An arginine on a helix of the target, a DUF6306 domain-containing protein from Pseudazoarcus pumilus, stood at the heart of the binding site. Around it lay other arginines, a histidine and a phenylalanine, all facing a minibinder of 73 residues.

Target sequence: MSDAELAEFLNTLLECERAGVKVLGEYEKDFADEADARALIVESRHDEGRYCRLMFGYLQELGADISRATGGFADKALAVPGRAERLAFLNRGQGWVAREIERVLPRVPYAHMRDGLREMLDTHRANIGKCEALIGTLG

Starting binder: MEIKFTKEEMLNFLRYLAEKLEDYKAEIESLIYDVRDAEGDITLKGPDDEFIQFMIQSPELKKEFEEFIKAKQ

Co-folded model of the target and the binder:
Amino acid sequence: MSDAELAEFLNTLLECERAGVKVLGEYEKDFADEADARALIVESRHDEGRYCRLMFGYLQELGADISRATGGFADKALAVPGRAERLAFLNRGQGWVAREIERVLPRVPYAHMRDGLREMLDTHRANIGKCEALIGTLG
Amino acid sequence: MEIKFTKEEMLNFLRYLAEKLEDYKAEIESLIYDVRDAEGDITLKGPDDEFIQFMIQSPELKKEFEEFIKAKQ
């Protein structure tokens, strides 16, 4: 894949992760009285913020323009009624990110970017699993 | 070369950045989380420091960071 194609992909991930940070910040309020659930959401929000910084750094390495946008997922996610349904919707978005990384990863020509994207993929998979477990505890 | 900041100095700077550079708010808020979670003072240890690498990656961030460092000295 070309640097231009890679930059487009990295900007897509950046916009999605920014959306995730915004959504998790609002969903955190749904669990203010449930310490374990709130801790998971806070940690997931921090992970997505770290990956925003990682995408930003890779875009700068490529000399690419860096998106200032937040993905449209955020507006849809905040419109979902019910906290279990919100977590399920968020998890579908995290799943989409994981699948996109998995699809693109073999085509990324830079080893250090493949390494960072693999970590991002693994973290998203782990967070999806934790979120599924949390949903299972909700009535 | 090391530069030390108290948590309060760093948090004040990062909160300012989050308000001023709204497009990078998600990135900056993740740094605020890191600083609040840290034990004691925040030490920037050189050019390979992850925080410095983030701050110098954009002209807007770099400008603010250089002013912040200058004000410390």

All structures and changes in binding described here were computed, and none was measured. Each trial made substitutions in the working design, the best binder up to that point, and was compared with it. Substitutions were carried forward only when the variant ranked higher.

## Trial 1

Glu27Tyr, Leu31Tyr and Pro59Asn were made together. In binder helix 2, Glu27 had formed a salt bridge with target Arg18 and lain against Cys52 and Arg53. Binder Leu31 had also touched that central Arg53, while Pro59 in helix 4 had no lasting contact. Predicted affinity decreased. The variant could not be placed reliably on the target, and no single substitution could be blamed.

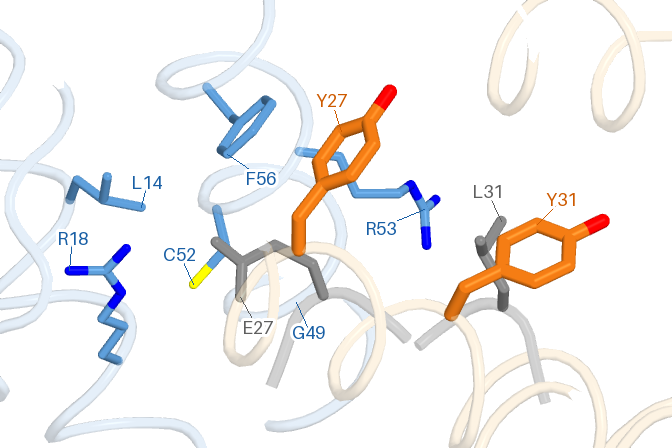
Glu27Tyr and Leu31Tyr, with old side chains gray, new ones orange, and target residues including Arg18, Cys52 and Arg53 blue. In every panel, a dashed line is a polar contact in that particular model; some don't hold up in repeat predictions, and the text doesn't count them.

## Trial 2

Glu27Asp shortened the acid paired with target Arg18. It was predicted to be harmless, and the working design stayed as it was. In a shifted pose, the aspartate kept the salt bridge and met target Phe56 instead of Cys52 and Arg53, suggesting that charge mattered more than reach.

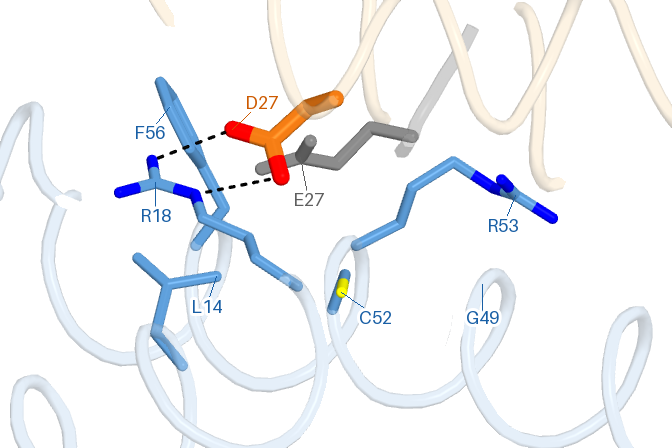
Glu27Asp with target Arg18, Arg53 and Phe56.

## Trial 3

Glu27Lys reversed the charge facing target Arg18. The variant ranked lower and had no dependable binding geometry. Lysine could not replace the salt bridge, and the neighboring target arginines probably repelled it.

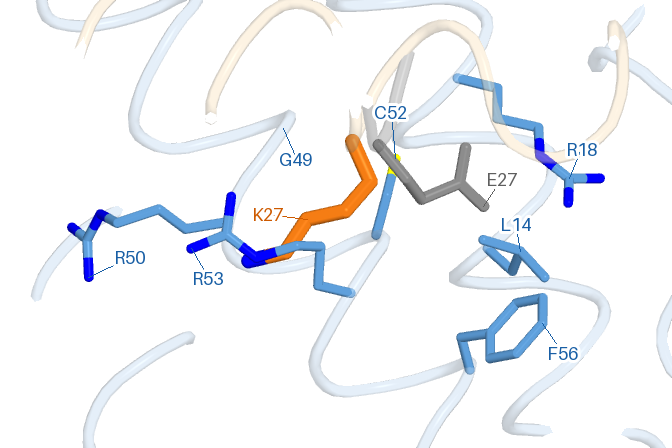
Glu27Lys, overlaid on the earlier pose, with target Arg18, Arg50 and Arg53.

## Trial 4

Glu50Lys reversed a charge in binder helix 3 that had no consistent partner on the target. Predicted affinity stayed about level. The lysine found no partner either, which may explain the indifference, although binder Ser30 gained a hydrogen bond to the backbone of target Arg50.

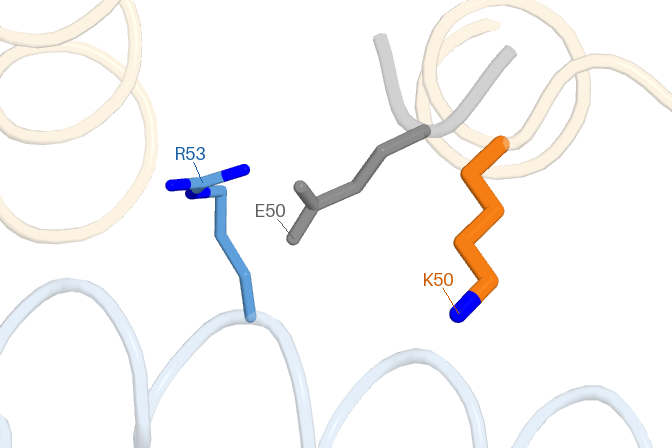
Glu50Lys with target Arg53.

## Trial 5

Asp23Arg replaced a binder loop residue that had formed a salt bridge with target Arg68. It was expected neither to help nor to hurt. The new arginine lay against Arg68 despite their like charges, and the binder shifted, bringing its Tyr33 onto target Val21 and Arg45. Such contacts may have offset the lost pairing.

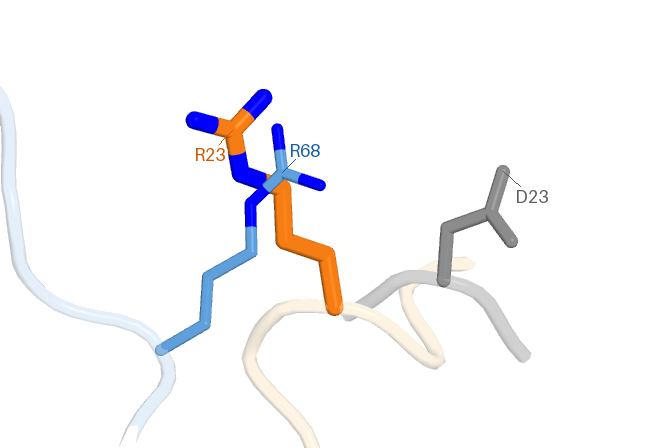
Asp23Arg with target Arg68, the old binder overlaid on the new pose.

## Trial 6

Glu27Phe put an aromatic ring where the acid had met target Arg18, Cys52 and Arg53. The result was a predicted loss, with the binder's placement uncertain. Hydrophobic bulk apparently could not stand in for the carboxylate's charge.

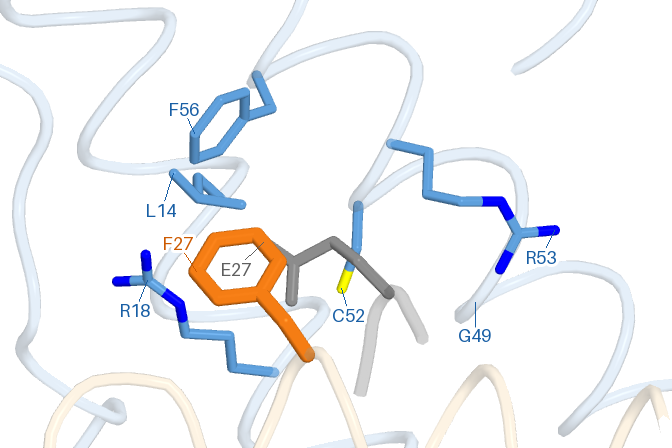
Glu27Phe with target Arg18, Cys52 and Arg53.

## Trial 7

Asp23Tyr, Glu27Trp and Asp34Tyr exchanged three acids for aromatics. They had paired with target Arg68, Arg18 and Arg53 respectively, and Asp34 had also hydrogen-bonded to target His46. The combination was predicted to be harmful, and no trustworthy pose emerged. Losing the acid at position 27 might have been enough, so the other substitutions could not be judged.

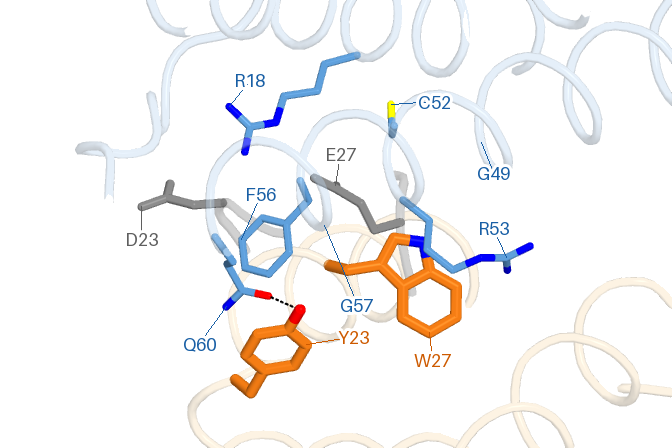
Glu27Trp and Asp23Tyr with target Arg18, Arg53 and Phe56.

## Trial 8

Glu29Tyr changed the helix 2 residue that had formed a salt bridge with target Arg45. This was expected to hurt. The complex was too uncertain to show new contacts, but the missing charge pair was the simplest explanation.

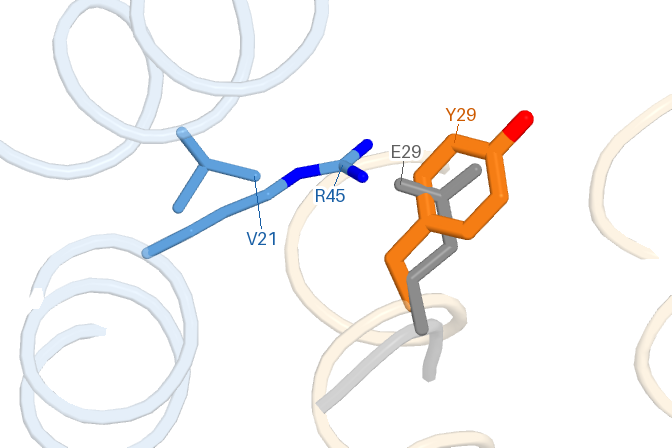
Glu29Tyr with target Val21 and Arg45.

## Trial 9

Ser30Glu, Tyr33Lys and Gln57Phe came together. Binder Ser30 had sat against target Gly49 and hydrogen-bonded to Arg53. Binder Tyr33 had touched target Val42 and His46, and binder Gln57 had met target Phe56 and Gln60. The variant ranked lower, without a settled position on the target. Glutamate may have crowded the serine's space, but its effect was not isolated.

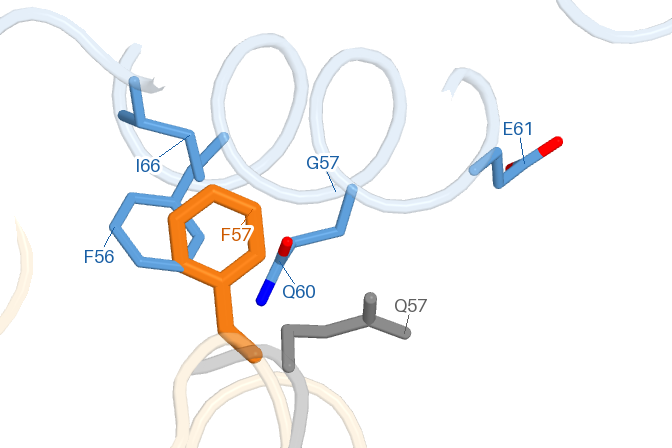
Gln57Phe, overlaid on the earlier pose, with target Phe56, Gln60 and Ile66.

## Trial 10

Tyr24Leu altered a binder loop residue that had rested on target Phe56 and Arg68 and hydrogen-bonded to the latter. Predicted affinity fell, and the leucine's contacts could not be established. The smaller side chain probably missed the ring's broad packing surface, its hydroxyl, or both.

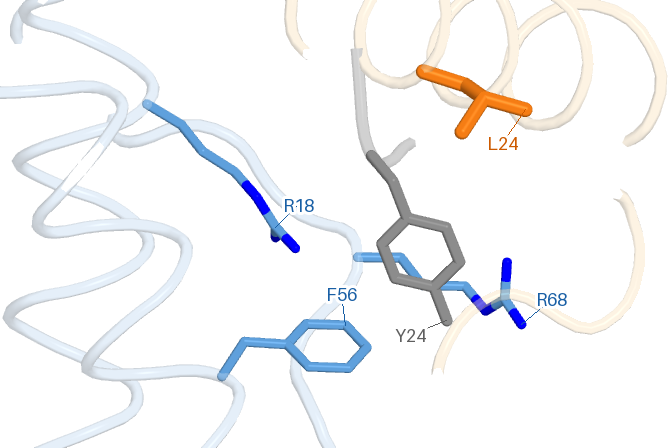
Tyr24Leu, overlaid on the earlier pose, with target Arg18, Phe56 and Arg68.

## Trial 11

Asp23Glu lengthened the acid paired with target Arg68. The ranking hardly moved. Glutamate kept the salt bridge, while binder Tyr24 lost its hydrogen bond to the same arginine. Together with Asp23Arg, this suggested a tolerant position, and that Tyr24 mattered more for its ring than for that bond.

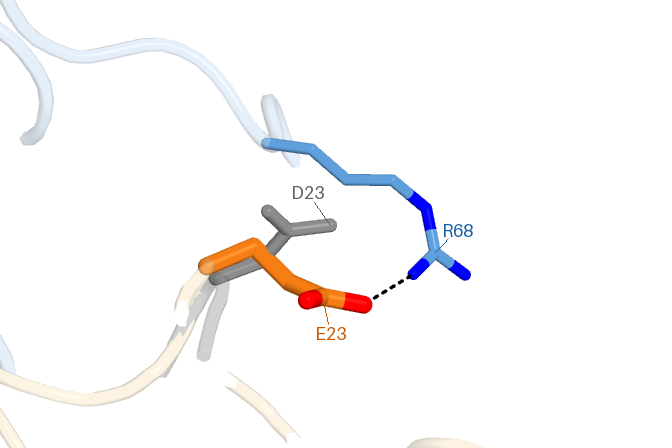
Asp23Glu with target Arg68.

## Trial 12

Leu21Phe enlarged a binder loop residue with no lasting target contact. It was predicted to be helpful and entered the working design. Phenylalanine did not engage the target either, so the contacts did not explain the gain. Better packing within the binder was one possibility.

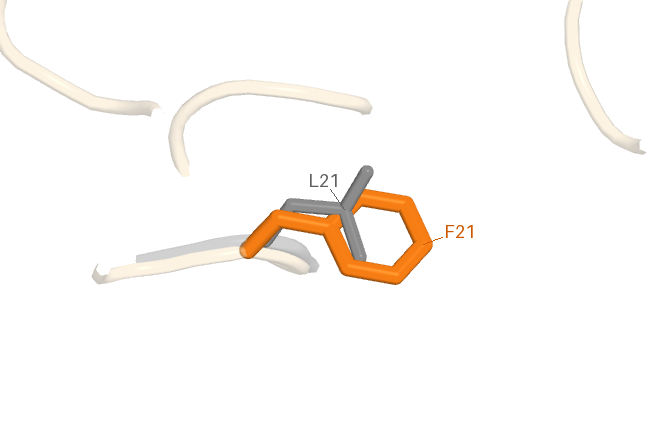
Leu21Phe, the old binder overlaid on the new pose, with no target residue near enough to draw.

## Trial 13

Tyr33Lys was made alone in the new working design, where the tyrosine lay against target Val21 and Arg45. A predicted loss followed. Lysine touched target His46 instead, and its positive charge may have been unwelcome beside this arginine-rich surface.

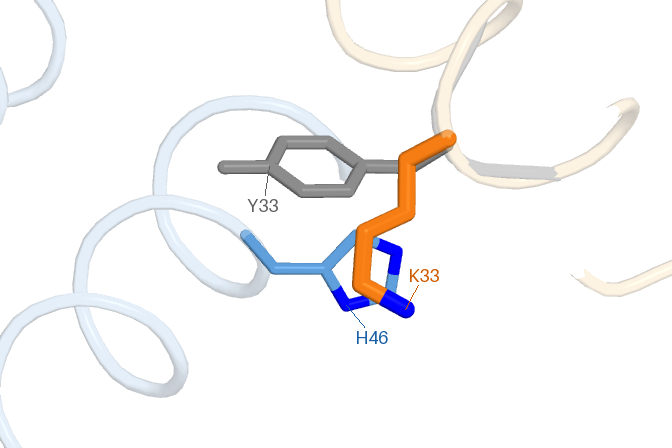
Tyr33Lys with target His46, the old binder overlaid on the new pose.

## Trial 14

Tyr33Phe, Glu50Gln and Phe54Tyr were combined. Binder Tyr33 had touched target Val21 and Arg45. In binder helix 3, Glu50 had grazed target Arg50, and Phe54 had leaned on target Arg53 and Phe56. Predicted affinity decreased. Both rings kept their partners, binder Phe33 added target Gly25, and binder Gln50 settled against Arg50, while binder Ser30 left target Gly49. These small differences offered no clear cause.

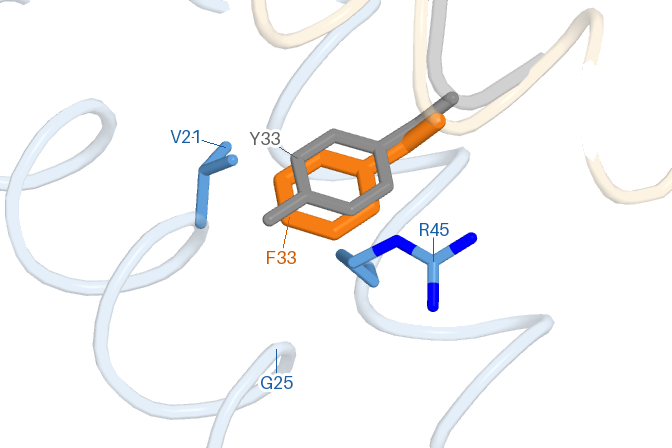
Tyr33Phe with target Val21, Gly25 and Arg45.

## Trial 15

Glu22Pro changed another binder loop residue without a regular target partner. The variant ranked higher, and Pro22 joined Phe21 in the working design. Proline made no lasting contact, and binder Ser30 lost touch with target Gly49, so the interface gave no explanation. Proline restricts the backbone and may have steadied the loop carrying Tyr24.

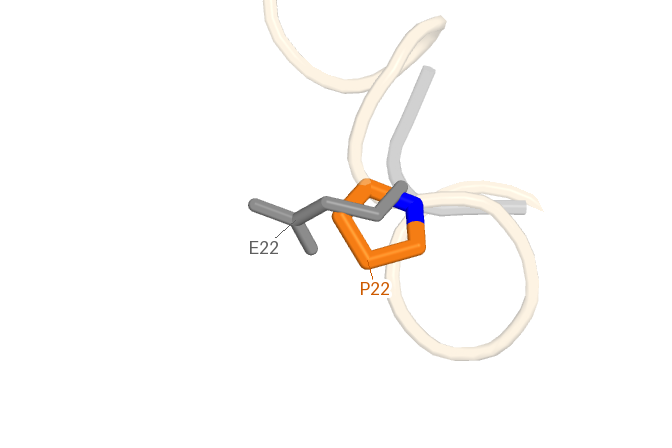
Glu22Pro, with no target residue near enough to draw.

## Trial 16

Tyr33Ala removed the ring that now covered target Val21, Gly25 and Arg45. It was predicted to be harmless but was not kept. Alanine only brushed Arg45, and binder Tyr24 gained a hydrogen bond to target Gln60. The ring seemed dispensable, so the earlier result with lysine more likely reflected its charge than lost packing.

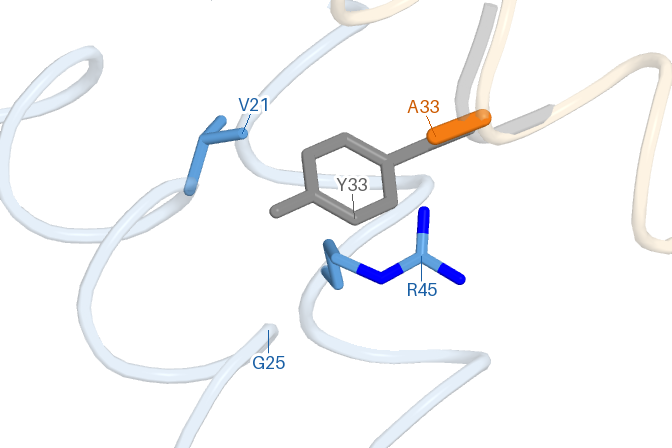
Tyr33Ala with target Val21, Gly25 and Arg45.

## Trial 17

Leu31Phe, Asp37Glu and Phe65Leu were made together. In binder helix 2, Leu31 had touched target Arg53, and Asp37 had paired with target Arg45 while sitting near the like charge of target Glu28. Phe65 in binder helix 4 had no persistent contact. The predicted gain was large, and all three were kept.

The pose shifted, with binder Phe31 against target Arg53 and binder Glu37 no longer engaging the target. Binder Asp23 and Tyr24 gained packing against target Arg68, and binder Ala26 against target Val21. Binder Tyr33 left target Val21 and Arg45, and binder Asp34 lost its hydrogen bond to target His46. An aromatic face can attract an arginine's positive group, and relief of the repulsion near Glu28 may also have helped, but no substitution was tested alone.

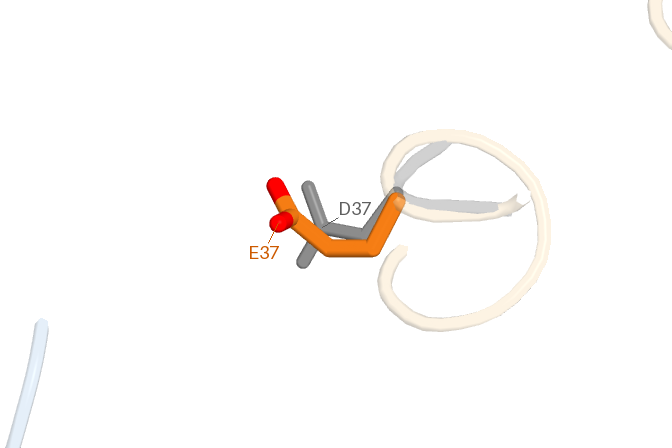
Asp37Glu, the old binder overlaid on the new pose, with no target residue near enough to draw.

## The resulting design

The best design came from trial 17 and carried Leu21Phe, Glu22Pro, Leu31Phe, Asp37Glu and Phe65Leu. It ranked far higher than the start, with a confidently predicted interface.

Final binder: MEIKFTKEEMLNFLRYLAEKFPDYKAEIESFIYDVREAEGDITLKGPDDEFIQFMIQSPELKKELEEFIKAKQ

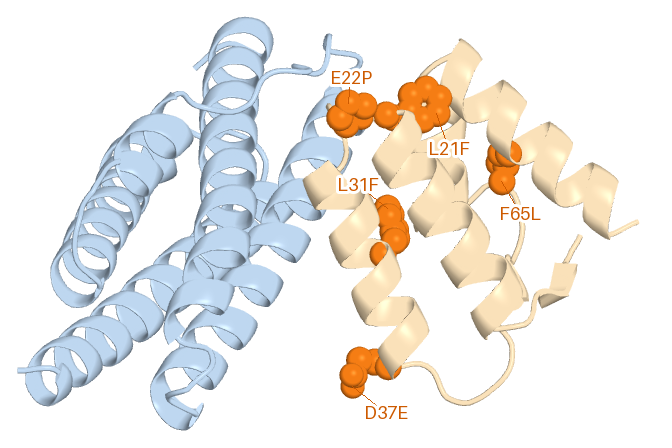
The final complex, with the target pale blue, the binder pale orange, and side chains differing from the start as orange spheres.

## What the target wants

The predictions favored a helix presenting acids to the target's arginines: binder Glu27 to Arg18, Glu29 to Arg45, and Asp34 to Arg53. The evidence was strongest at position 27, where aspartate also served. In the final model, target Arg53 was further surrounded by the binder's small, hydrogen-bonding Ser30, aromatic Phe31 and acidic Glu50. Binder Tyr24, Phe54 and Gln57 covered target Phe56, and binder Asp23 and Glu60 paired with target Arg68.

Away from direct contact, the predictions favored phenylalanine at binder position 21 and proline at 22. Phe31, Glu37 and Leu65 were supported only as a set. Position 23 tolerated either charge, and position 33 accepted alanine. The choices to avoid, by these predictions, were lysine or aromatics at 27, tyrosine at 29, leucine at 24, and lysine at 33.